# Swapping side chains on a minibinder for the nitrite reductase small subunit

A tryptophan stands out on one strand of the target, the small subunit of nitrite reductase (NADH). The starting design, a 94-residue minibinder, laid a strand alongside it and set two helices against nearby loops. Every structure and outcome here came from prediction, and no binding was measured.

Target sequence: MKARTRWDVVCTVEDLVPDSGIAVWTKDGPVAVFYLPHRLPALFAVSHTDPFSGSNVLARGITGDVGGEPVVASPLYKQHFSLRSGVCLEDDGVQVRTYPVLLDGDRILLELPVSADQMDTQAA

Starting binder: MRYVEEIKISPPLLEYLKRSLDEIDEIDEELIDRIADDLEEIAEEELSDYEEADEIRAMAKAIRENRDDKDQVRFMLEVKLRNRLTWKVIYLDQ

Here is the predicted structure of the unmutated complex.
């Protein structure tokens, strides 16, 4: 099945926590949005779900920099995931889903899949 | 519409984590298993927020898997207490 997406406003810059993540529960599942104010780009979004534990914890993970790569470490298992690619640095066979995210004015937008129920939207 | 929830760590969990960290350097594998059991009990009996309860059950499992690695167990307990006592959750499309 071919997935379609749309941009959704999920929050504003006031909701962001510097050098940390916030959790956003979407119809596609929970997403962790990270704000790293000293980087370009400064925003990253990945699945909130830690693939090693199955628990929704990554927004509460520890952000960092490994060799110039922005990462988040799971609070449970110490694995580091690239915030750009989602790939686990310790095990490149493991990857978390990434989501496009952008800043428009003071609004934060996340590109999310449209659910099967939303794929053929009736008249606007 | 969206709504924002600020979640605060449950007081029984916070108190337990502080005690466990005070003791971790002096415990053996049997006491680490007891920490995992206690965390599962707290998650079942004291935690009403589903994300918090799910995380703590996962932490208990991870602690048991790492019972011979006190540094990893300390990491898990310390990270939970390290200033992540409140966090923000946004729910879309209500």
């Amino acid at each position: 099945m071919k997935a379609r997406t749309r941009w959704d406003v999920v929050c504003t810059v006031e909701d962001l926590v510097p050098d940390s993540g916030i959790a956003v529960w979407t119809k596609d599942g929970p997403v962790a949005v990270f704000y790293l104010p000293h980087r370009l780009p400064a925003l990253f979004a990945v699945s909130h779900t830690d693939p090693f534990s199955g628990s929704n914890v990554l927004a509460r993970g520890i952000t960092g920099d490994v060799g110039g790569e922005p990462v988040v470490a799971s609070p449970l298992y110490k694995q580091h995931f690239s915030l750009r690619s989602g790939v686990c640095l310790e095990d490149d066979g493991v990857q978390v889903r990434t989501y496009p995210v952008l800043l428009d004015g003071d609004r934060i937008l996340l590109e999310l899949p449209v659910s099967a129920d939303q794929m053929d939207t009736q008249a606007a | 519409m969206r709504y924002v929830e600020e979640i605060k760590i449950s007081p029984p969990l916070l108190e337990y984590l502080k005690r466990s960290l005070d003791e971790i350097d002096e415990i053996d594998e049997e006491l680490i298993d007891r920490i995992a059991d206690d965390l599962e009990e707290i998650a079942e009996e004291e935690l009403s927020d589903y994300e918090e309860a799910d995380e703590i059950r996962a932490m208990a499992k991870a602690i048991r898997e790492n019972r011979d690695d006190k540094d990893q167990v300390r990491f898990m307990l310390e990270v939970k207490l390290r200033n992540r006592l409140t966090w923000k959750v946004i729910y879309l499309d209500q």

All swaps were made in the binder, each on the best design so far, called the baseline.

## 1. I90Y+L92V

Ile90 and Leu92, on the binder's second strand, formed backbone hydrogen bonds with the target's Ala23–Trp25 stretch. The first side chain touched target Cys11, Asp15 and Val24, and the second Val10, Val24 and Thr26. The pair was predicted to destabilize the complex severely, and no reliable pose emerged. Tyrosine may have crowded one spot, or valine underfilled the other.

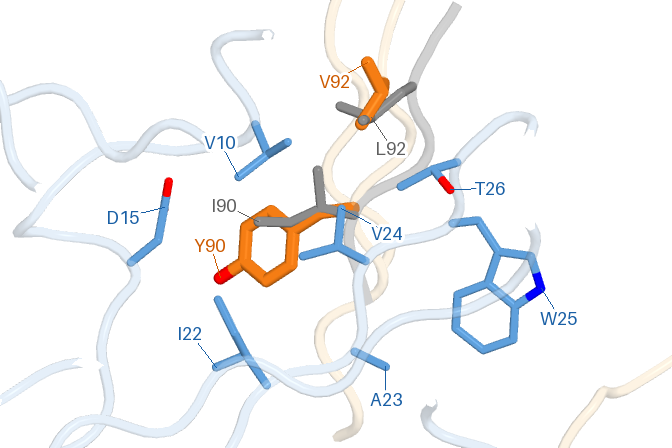
I90Y+L92V near target Val10, Asp15 and Ala23 to Thr26, with old side chains gray, new ones orange and target residues blue. Each close-up shows one of several predicted models, with close polar atoms joined by dashes; a bond that most other predictions lack is treated as absent in the text.

## 2. V79W+Y91E

Val79, on the binder's fourth helix, touched target Ile62 and Pro75, while Tyr91 on the strand lay against target Trp25. Computed binding was far weaker, with the binder's placement uncertain. Either excess bulk at 79 or a charge replacing the aromatic ring at 91 could have been responsible.

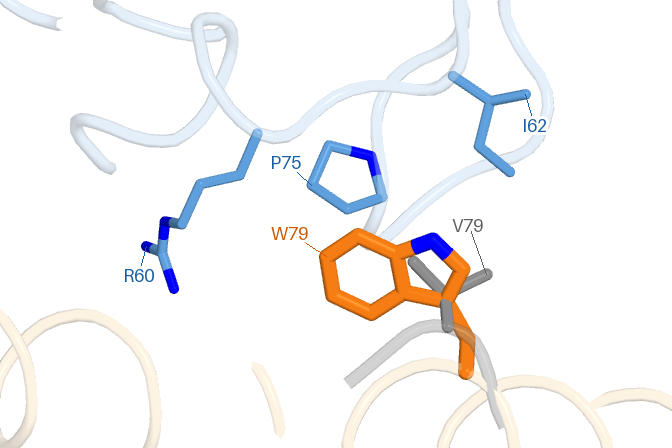
V79W beside target Arg60, Ile62 and Pro75.

## 3. W87Q

Trp87, on the binder's second strand, rested against target Arg60. This swap is worth a look because it impaired predicted binding. Gln87 still reached the arginine, so contact alone was apparently not enough. A broad indole probably suited the flat, positively charged group better than a small amide did.

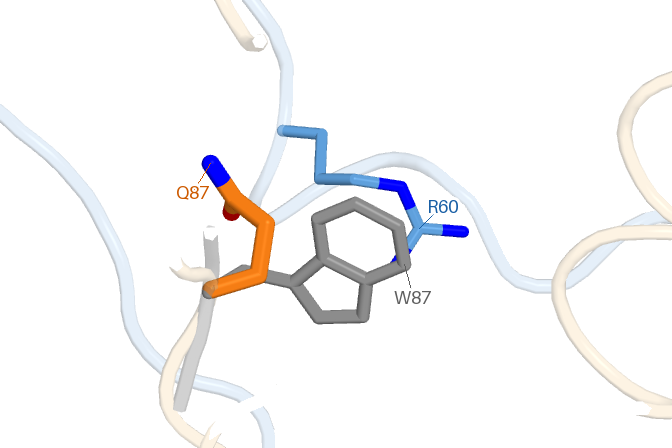
W87Q beside target Arg60.

## 4. M59L+Y91R

Met59, on the binder's third helix, met target Leu76, and Tyr91 covered target Trp25. The modelled complex was much less stable and had no dependable arrangement. Both failed replacements of Tyr91 were charged, suggesting a need for the ring, but each came with a second swap.

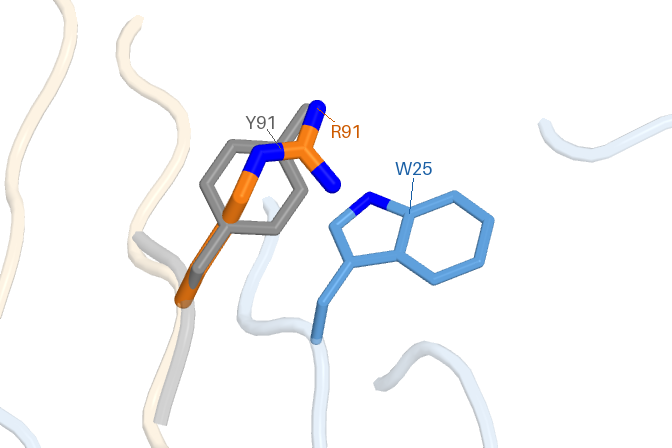
Y91R beside target Trp25.

## 5. E51L

Glu51, on the binder's third helix, touched and hydrogen-bonded to target Trp25 and formed a salt bridge with target Arg60. The calculation gave tighter binding, and this became the baseline.

Leu51 kept only the nonpolar contact with Trp25, and a hydrocarbon likely suited the indole better than a carboxylate, which is costly to strip of water. Elsewhere, binder Arg2 shifted from target Asp15 to Val9 and binder Asn83 settled against target Arg60, while the third helix lost contacts with target Ser55 and Val57.

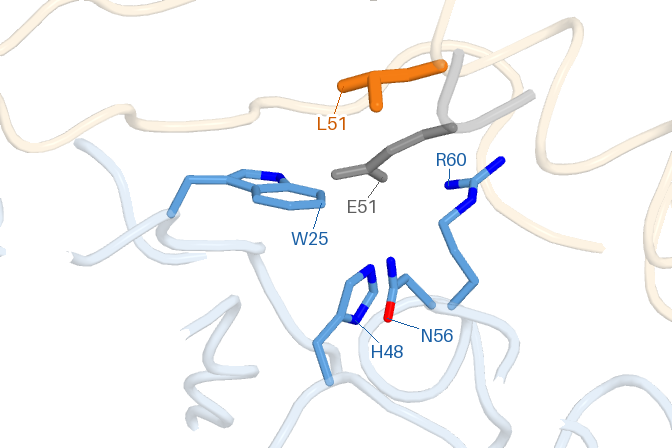
E51L among target Trp25, His48, Asn56 and Arg60.

## 6. E55R+W87F

Binder Glu55, on the third helix, formed a salt bridge with target Arg60, the residue Trp87 also leaned on. Together the swaps badly impaired predicted binding, leaving no trustworthy pose. Arginine facing arginine probably brought repulsion, though the smaller ring at 87 may also have cost something.

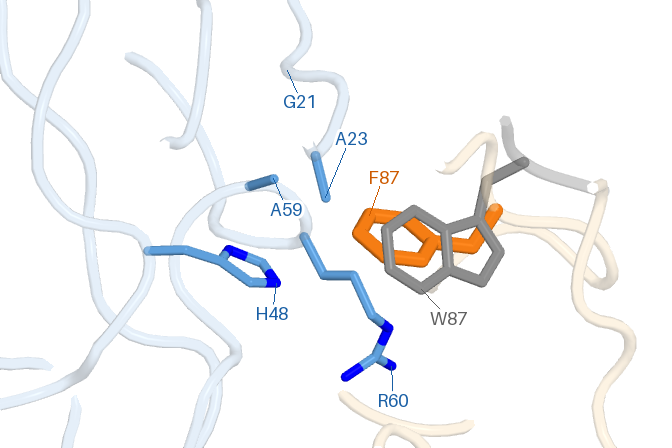
W87F near target Ala23, His48 and Arg60.

## 7. A58M+V89I

Ala58, on the binder's third helix, only grazed target Ser55 and Leu76, and Val89 on the strand touched target Ala23. The predicted outcome was a strongly destabilized complex whose geometry could not be trusted. Both swaps added bulk, perhaps where there was little room.

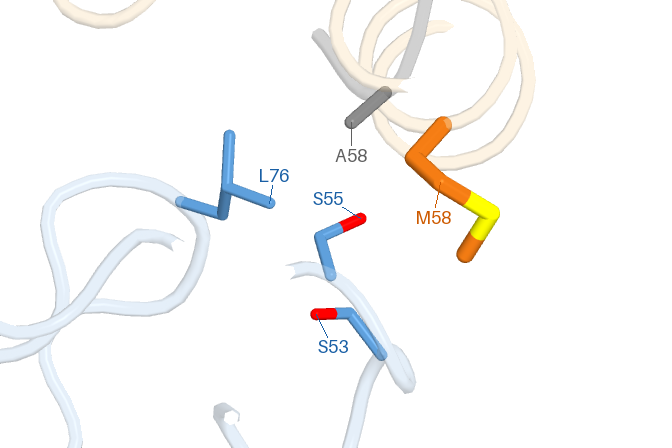
A58M near target Ser53, Ser55 and Leu76.

## 8. N83A+Q94Y

Asn83, in a binder loop, lay against target Arg60 and hydrogen-bonded to its backbone. Gln94, the binder's last residue, touched target Lys27. Computed binding weakened. Ala83 hardly reached Arg60 and had no side-chain group for the hydrogen bond, while Tyr94 found no lasting partner. Either loss could explain the decline.

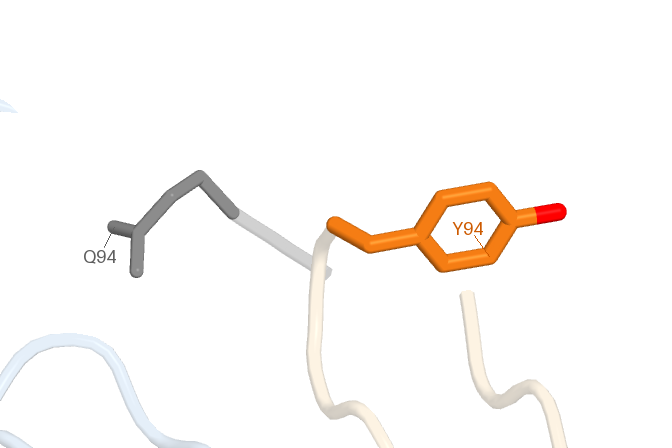
Q94Y, with the old binder laid onto the new pose and no target residue near enough to draw.

## 9. F75Q

Phe75, on the binder's fourth helix, sat against target Ile62, Pro75 and Lys78. The swap impaired modelled binding. Gln75 made no persistent contact, and binder Asn83 and Gln94 also lost packing. This patch of hydrocarbon, including the stem of the lysine, apparently needed a large nonpolar surface over it.

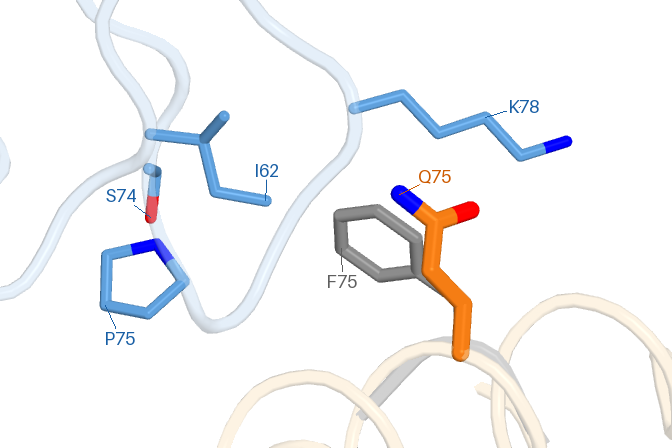
F75Q near target Ile62, Ser74, Pro75 and Lys78.

## 10. L92F

Leu92, on the binder's strand, nestled among target Val10, Val24 and Thr26. Phenylalanine there was predicted to destabilize the complex. It kept Val10 and the backbone pairing with Trp25, but traded Val24 and Thr26 for target Asp8 and Leu112. The rigid ring probably fitted the leucine's niche poorly, and new polar contacts at the binder's ends did not compensate.

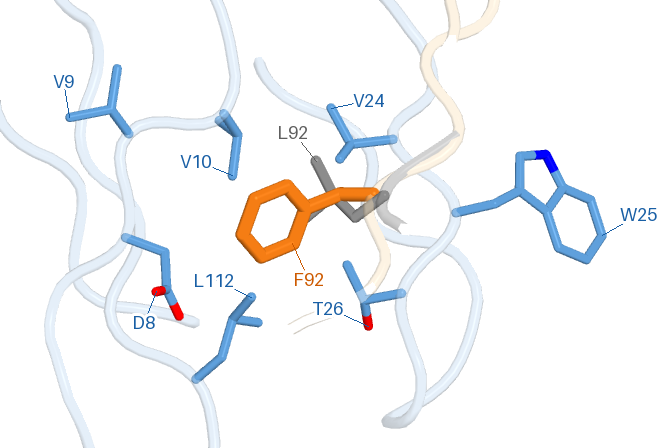
L92F near target Asp8, Val10, Val24, Thr26 and Leu112.

## 11. K88E

Lys88, on the binder's strand, formed a salt bridge with target Asp15. Far weaker binding was computed for the charge reversal, and the binder had no well-defined position. The likely cause was a carboxylate placed opposite Asp15, with the target's acidic Glu14 next door.

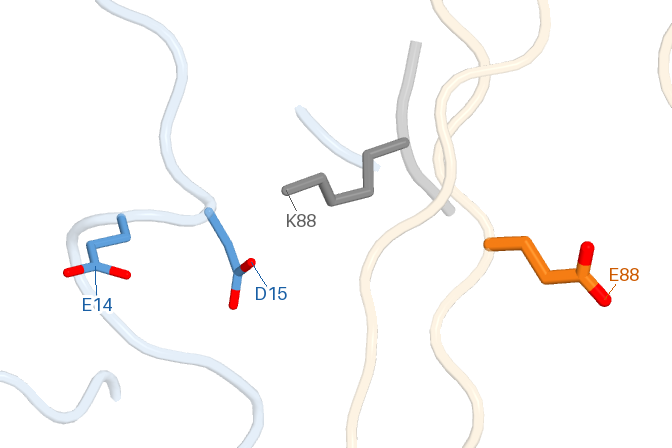
K88E near target Glu14 and Asp15, with the variant laid onto the earlier design's pose.

## 12. F75N+Q94A

Binder Phe75 covered target Ile62, Pro75 and Lys78, and Gln94 touched target Lys27. The pair sharply impaired predicted binding. Neither new residue held a contact, and binder Gln72 lost its hydrogen bond to the backbone of target Leu76. This agreed with trial 9 that an amide served poorly at 75, though Q94A may have deepened the loss.

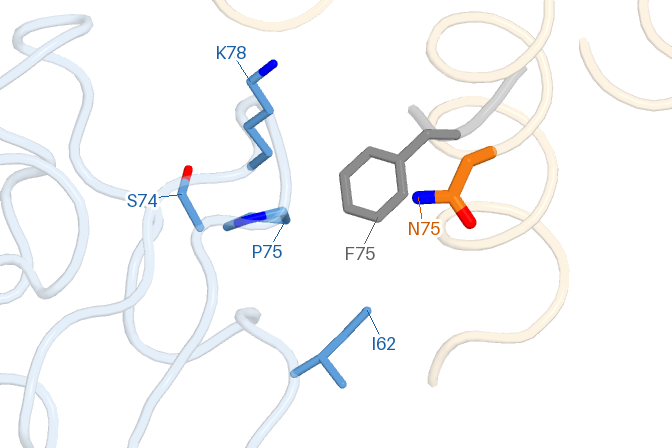
F75N near target Ile62, Ser74, Pro75 and Lys78.

## 13. R2I

Arg2, on the binder's first strand, touched target Val9 and Val10 and hydrogen-bonded to the Val9 backbone. The swap left the predicted stability about unchanged and was not kept. Ile2 touched both valines without the hydrogen bond, and binder Trp87 picked up target His48. Nonpolar contact seemed sufficient here, with no need for a positive charge.

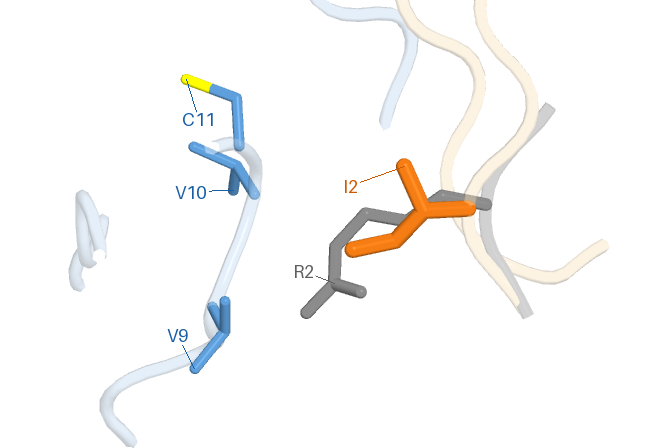
R2I beside target Val9, Val10 and Cys11.

## 14. R2Y+Q94N

These swaps replaced the binder's terminal contacts, Arg2 on target Val9 and Val10 and Gln94 on target Lys27. Computed binding was tighter, and both entered the baseline.

Tyr2 spread across target Val9, Val10 and Cys11, while Asn94 only brushed target Arg6, Lys27 and Gln118. Binder Arg84 lost a backbone hydrogen bond to target Arg60. The ring's wider coverage was a plausible source of the gain, but neither swap was tried alone.

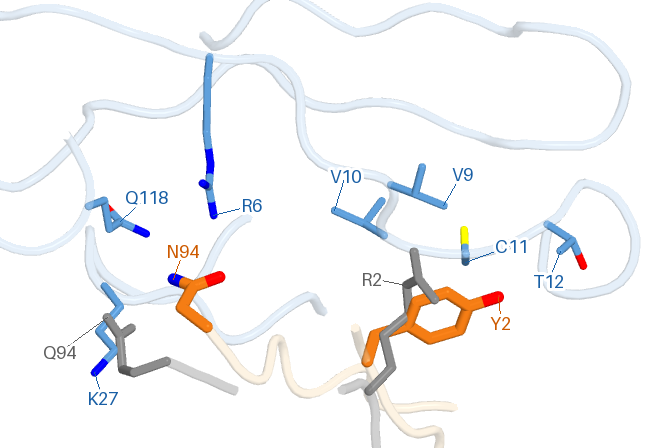
R2Y+Q94N near target Arg6, Val9 to Thr12, Lys27 and Gln118.

## 15. E55D+A58I

On the binder's third helix, Glu55 paired with target Arg60 and Ala58 made slight contact with target Ser55 and Leu76. The swaps greatly impaired modelled binding, and no credible pose remained. Aspartate kept the charge but may have fallen short of Arg60, while isoleucine may have crowded position 58. Both residues also favor helices less than those they replaced.

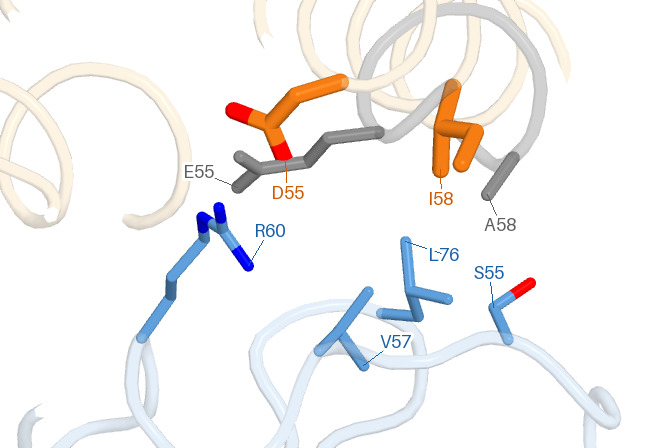
E55D+A58I near target Ser55, Val57, Arg60 and Leu76.

## 16. Y2E+N83V

Binder Tyr2 lay over target Val9 to Cys11, and Asn83 hydrogen-bonded to the backbone of target Arg60. The prediction was a heavily destabilized complex with an unresolved pose. Glutamate put an acid on a nonpolar patch near target Asp15, and valine removed the hydrogen-bonding amide. Their shares of the loss could not be separated.

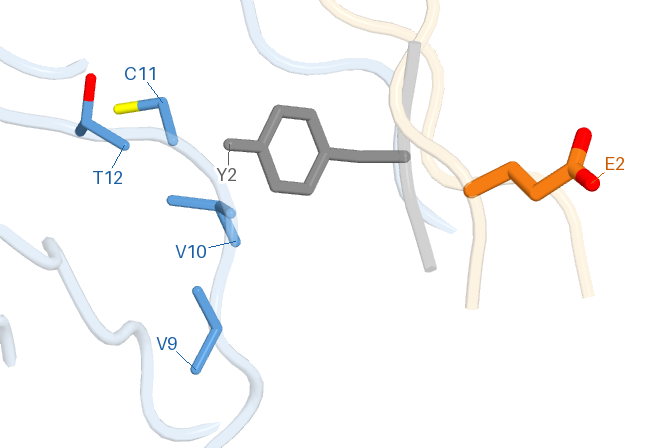
Y2E beside target Val9, Val10, Cys11 and Thr12.

## 17. Q72H+F75W

On the binder's fourth helix, Gln72 hydrogen-bonded to the backbone of target Leu76 and touched Lys78, while Phe75 covered target Ile62, Pro75 and Lys78. The pair was computed to bind more tightly and became the baseline.

His72 preserved the old contacts and added target Tyr77, and Trp75 extended its cover to target Leu76. Binder Arg84 regained its backbone bond to target Arg60, despite their like charges. The two rings probably enclosed this target loop more fully, though the credit belonged to the pair.

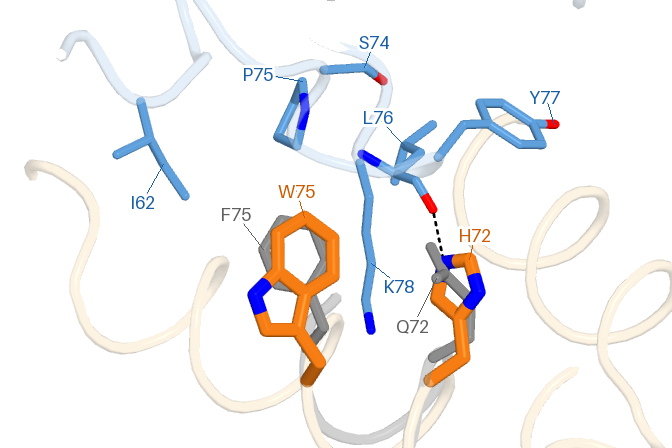
Q72H+F75W near target Ile62 and Ser74 to Lys78.

## 18. V89I

In this baseline, Val89 on the binder's strand touched target Trp25. The swap is worth a look because one extra carbon severely impaired predicted binding. Ile89 still touched Trp25, binder Leu92 shifted from target Asp8 to Val24, and binder Arg84 left target Val17. These small changes did not explain so large a loss. Tight space was one possibility, and V89I alone might have accounted for trial 7.

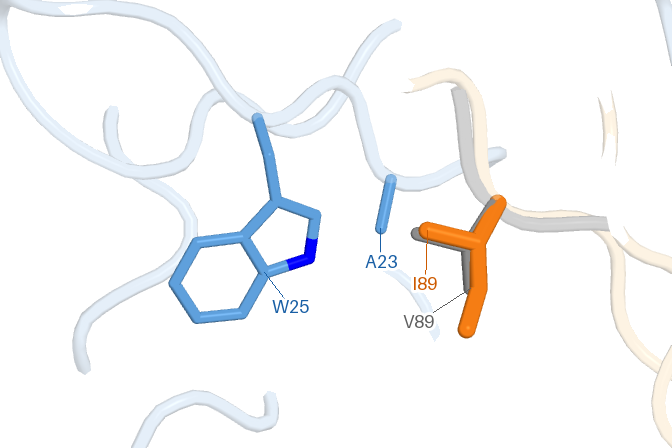
V89I beside target Ala23 and Trp25.

## The final design

The best design came from trial 17 and carried R2Y+E51L+Q72H+F75W+Q94N. It was predicted to bind far better than the start, with a confidently modelled interface.

Final binder: MYYVEEIKISPPLLEYLKRSLDEIDEIDEELIDRIADDLEEIAEEELSDYLEADEIRAMAKAIRENRDDKDHVRWMLEVKLRNRLTWKVIYLDN

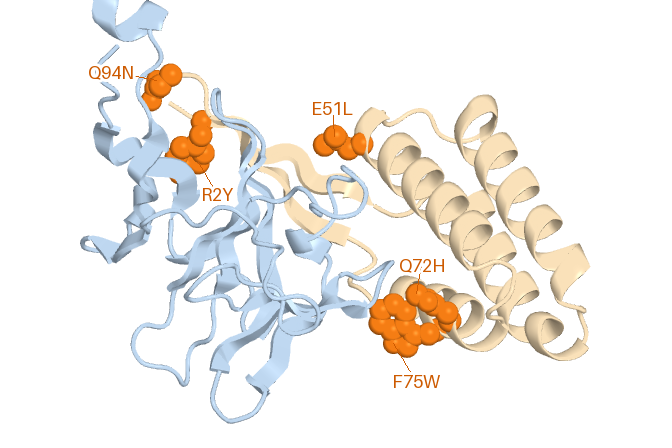
The final complex, with the target pale blue, the binder pale orange and the changed side chains as orange spheres.

## What this target wants

The predictions favored a binder strand paired with target Ala23 and Trp25, with Ile90 and Leu92 on the adjoining nonpolar surface and Leu51, Val89 and Tyr91 around the tryptophan. Along the target's Pro75–Lys78 loop, they favored a large aromatic at binder position 75, best seen as tryptophan together with His72, supported by Met59 and Val79. Target Arg60 was best met by the binder's Trp87 ring, Glu55 salt bridge and Asn83 hydrogen bond. Target Asp15 called for a positive partner at 88, and tyrosine at binder position 2 suited target Val9 to Cys11.

Single swaps argued against glutamine at binder positions 75 and 87, an acid at 88, and extra bulk at 89 or 92. Enlarging 58, 79 or 90, charging 91, and replacing Glu55 or Asn83 also went with weaker predicted binding, but only in paired swaps, so those cautions are less certain.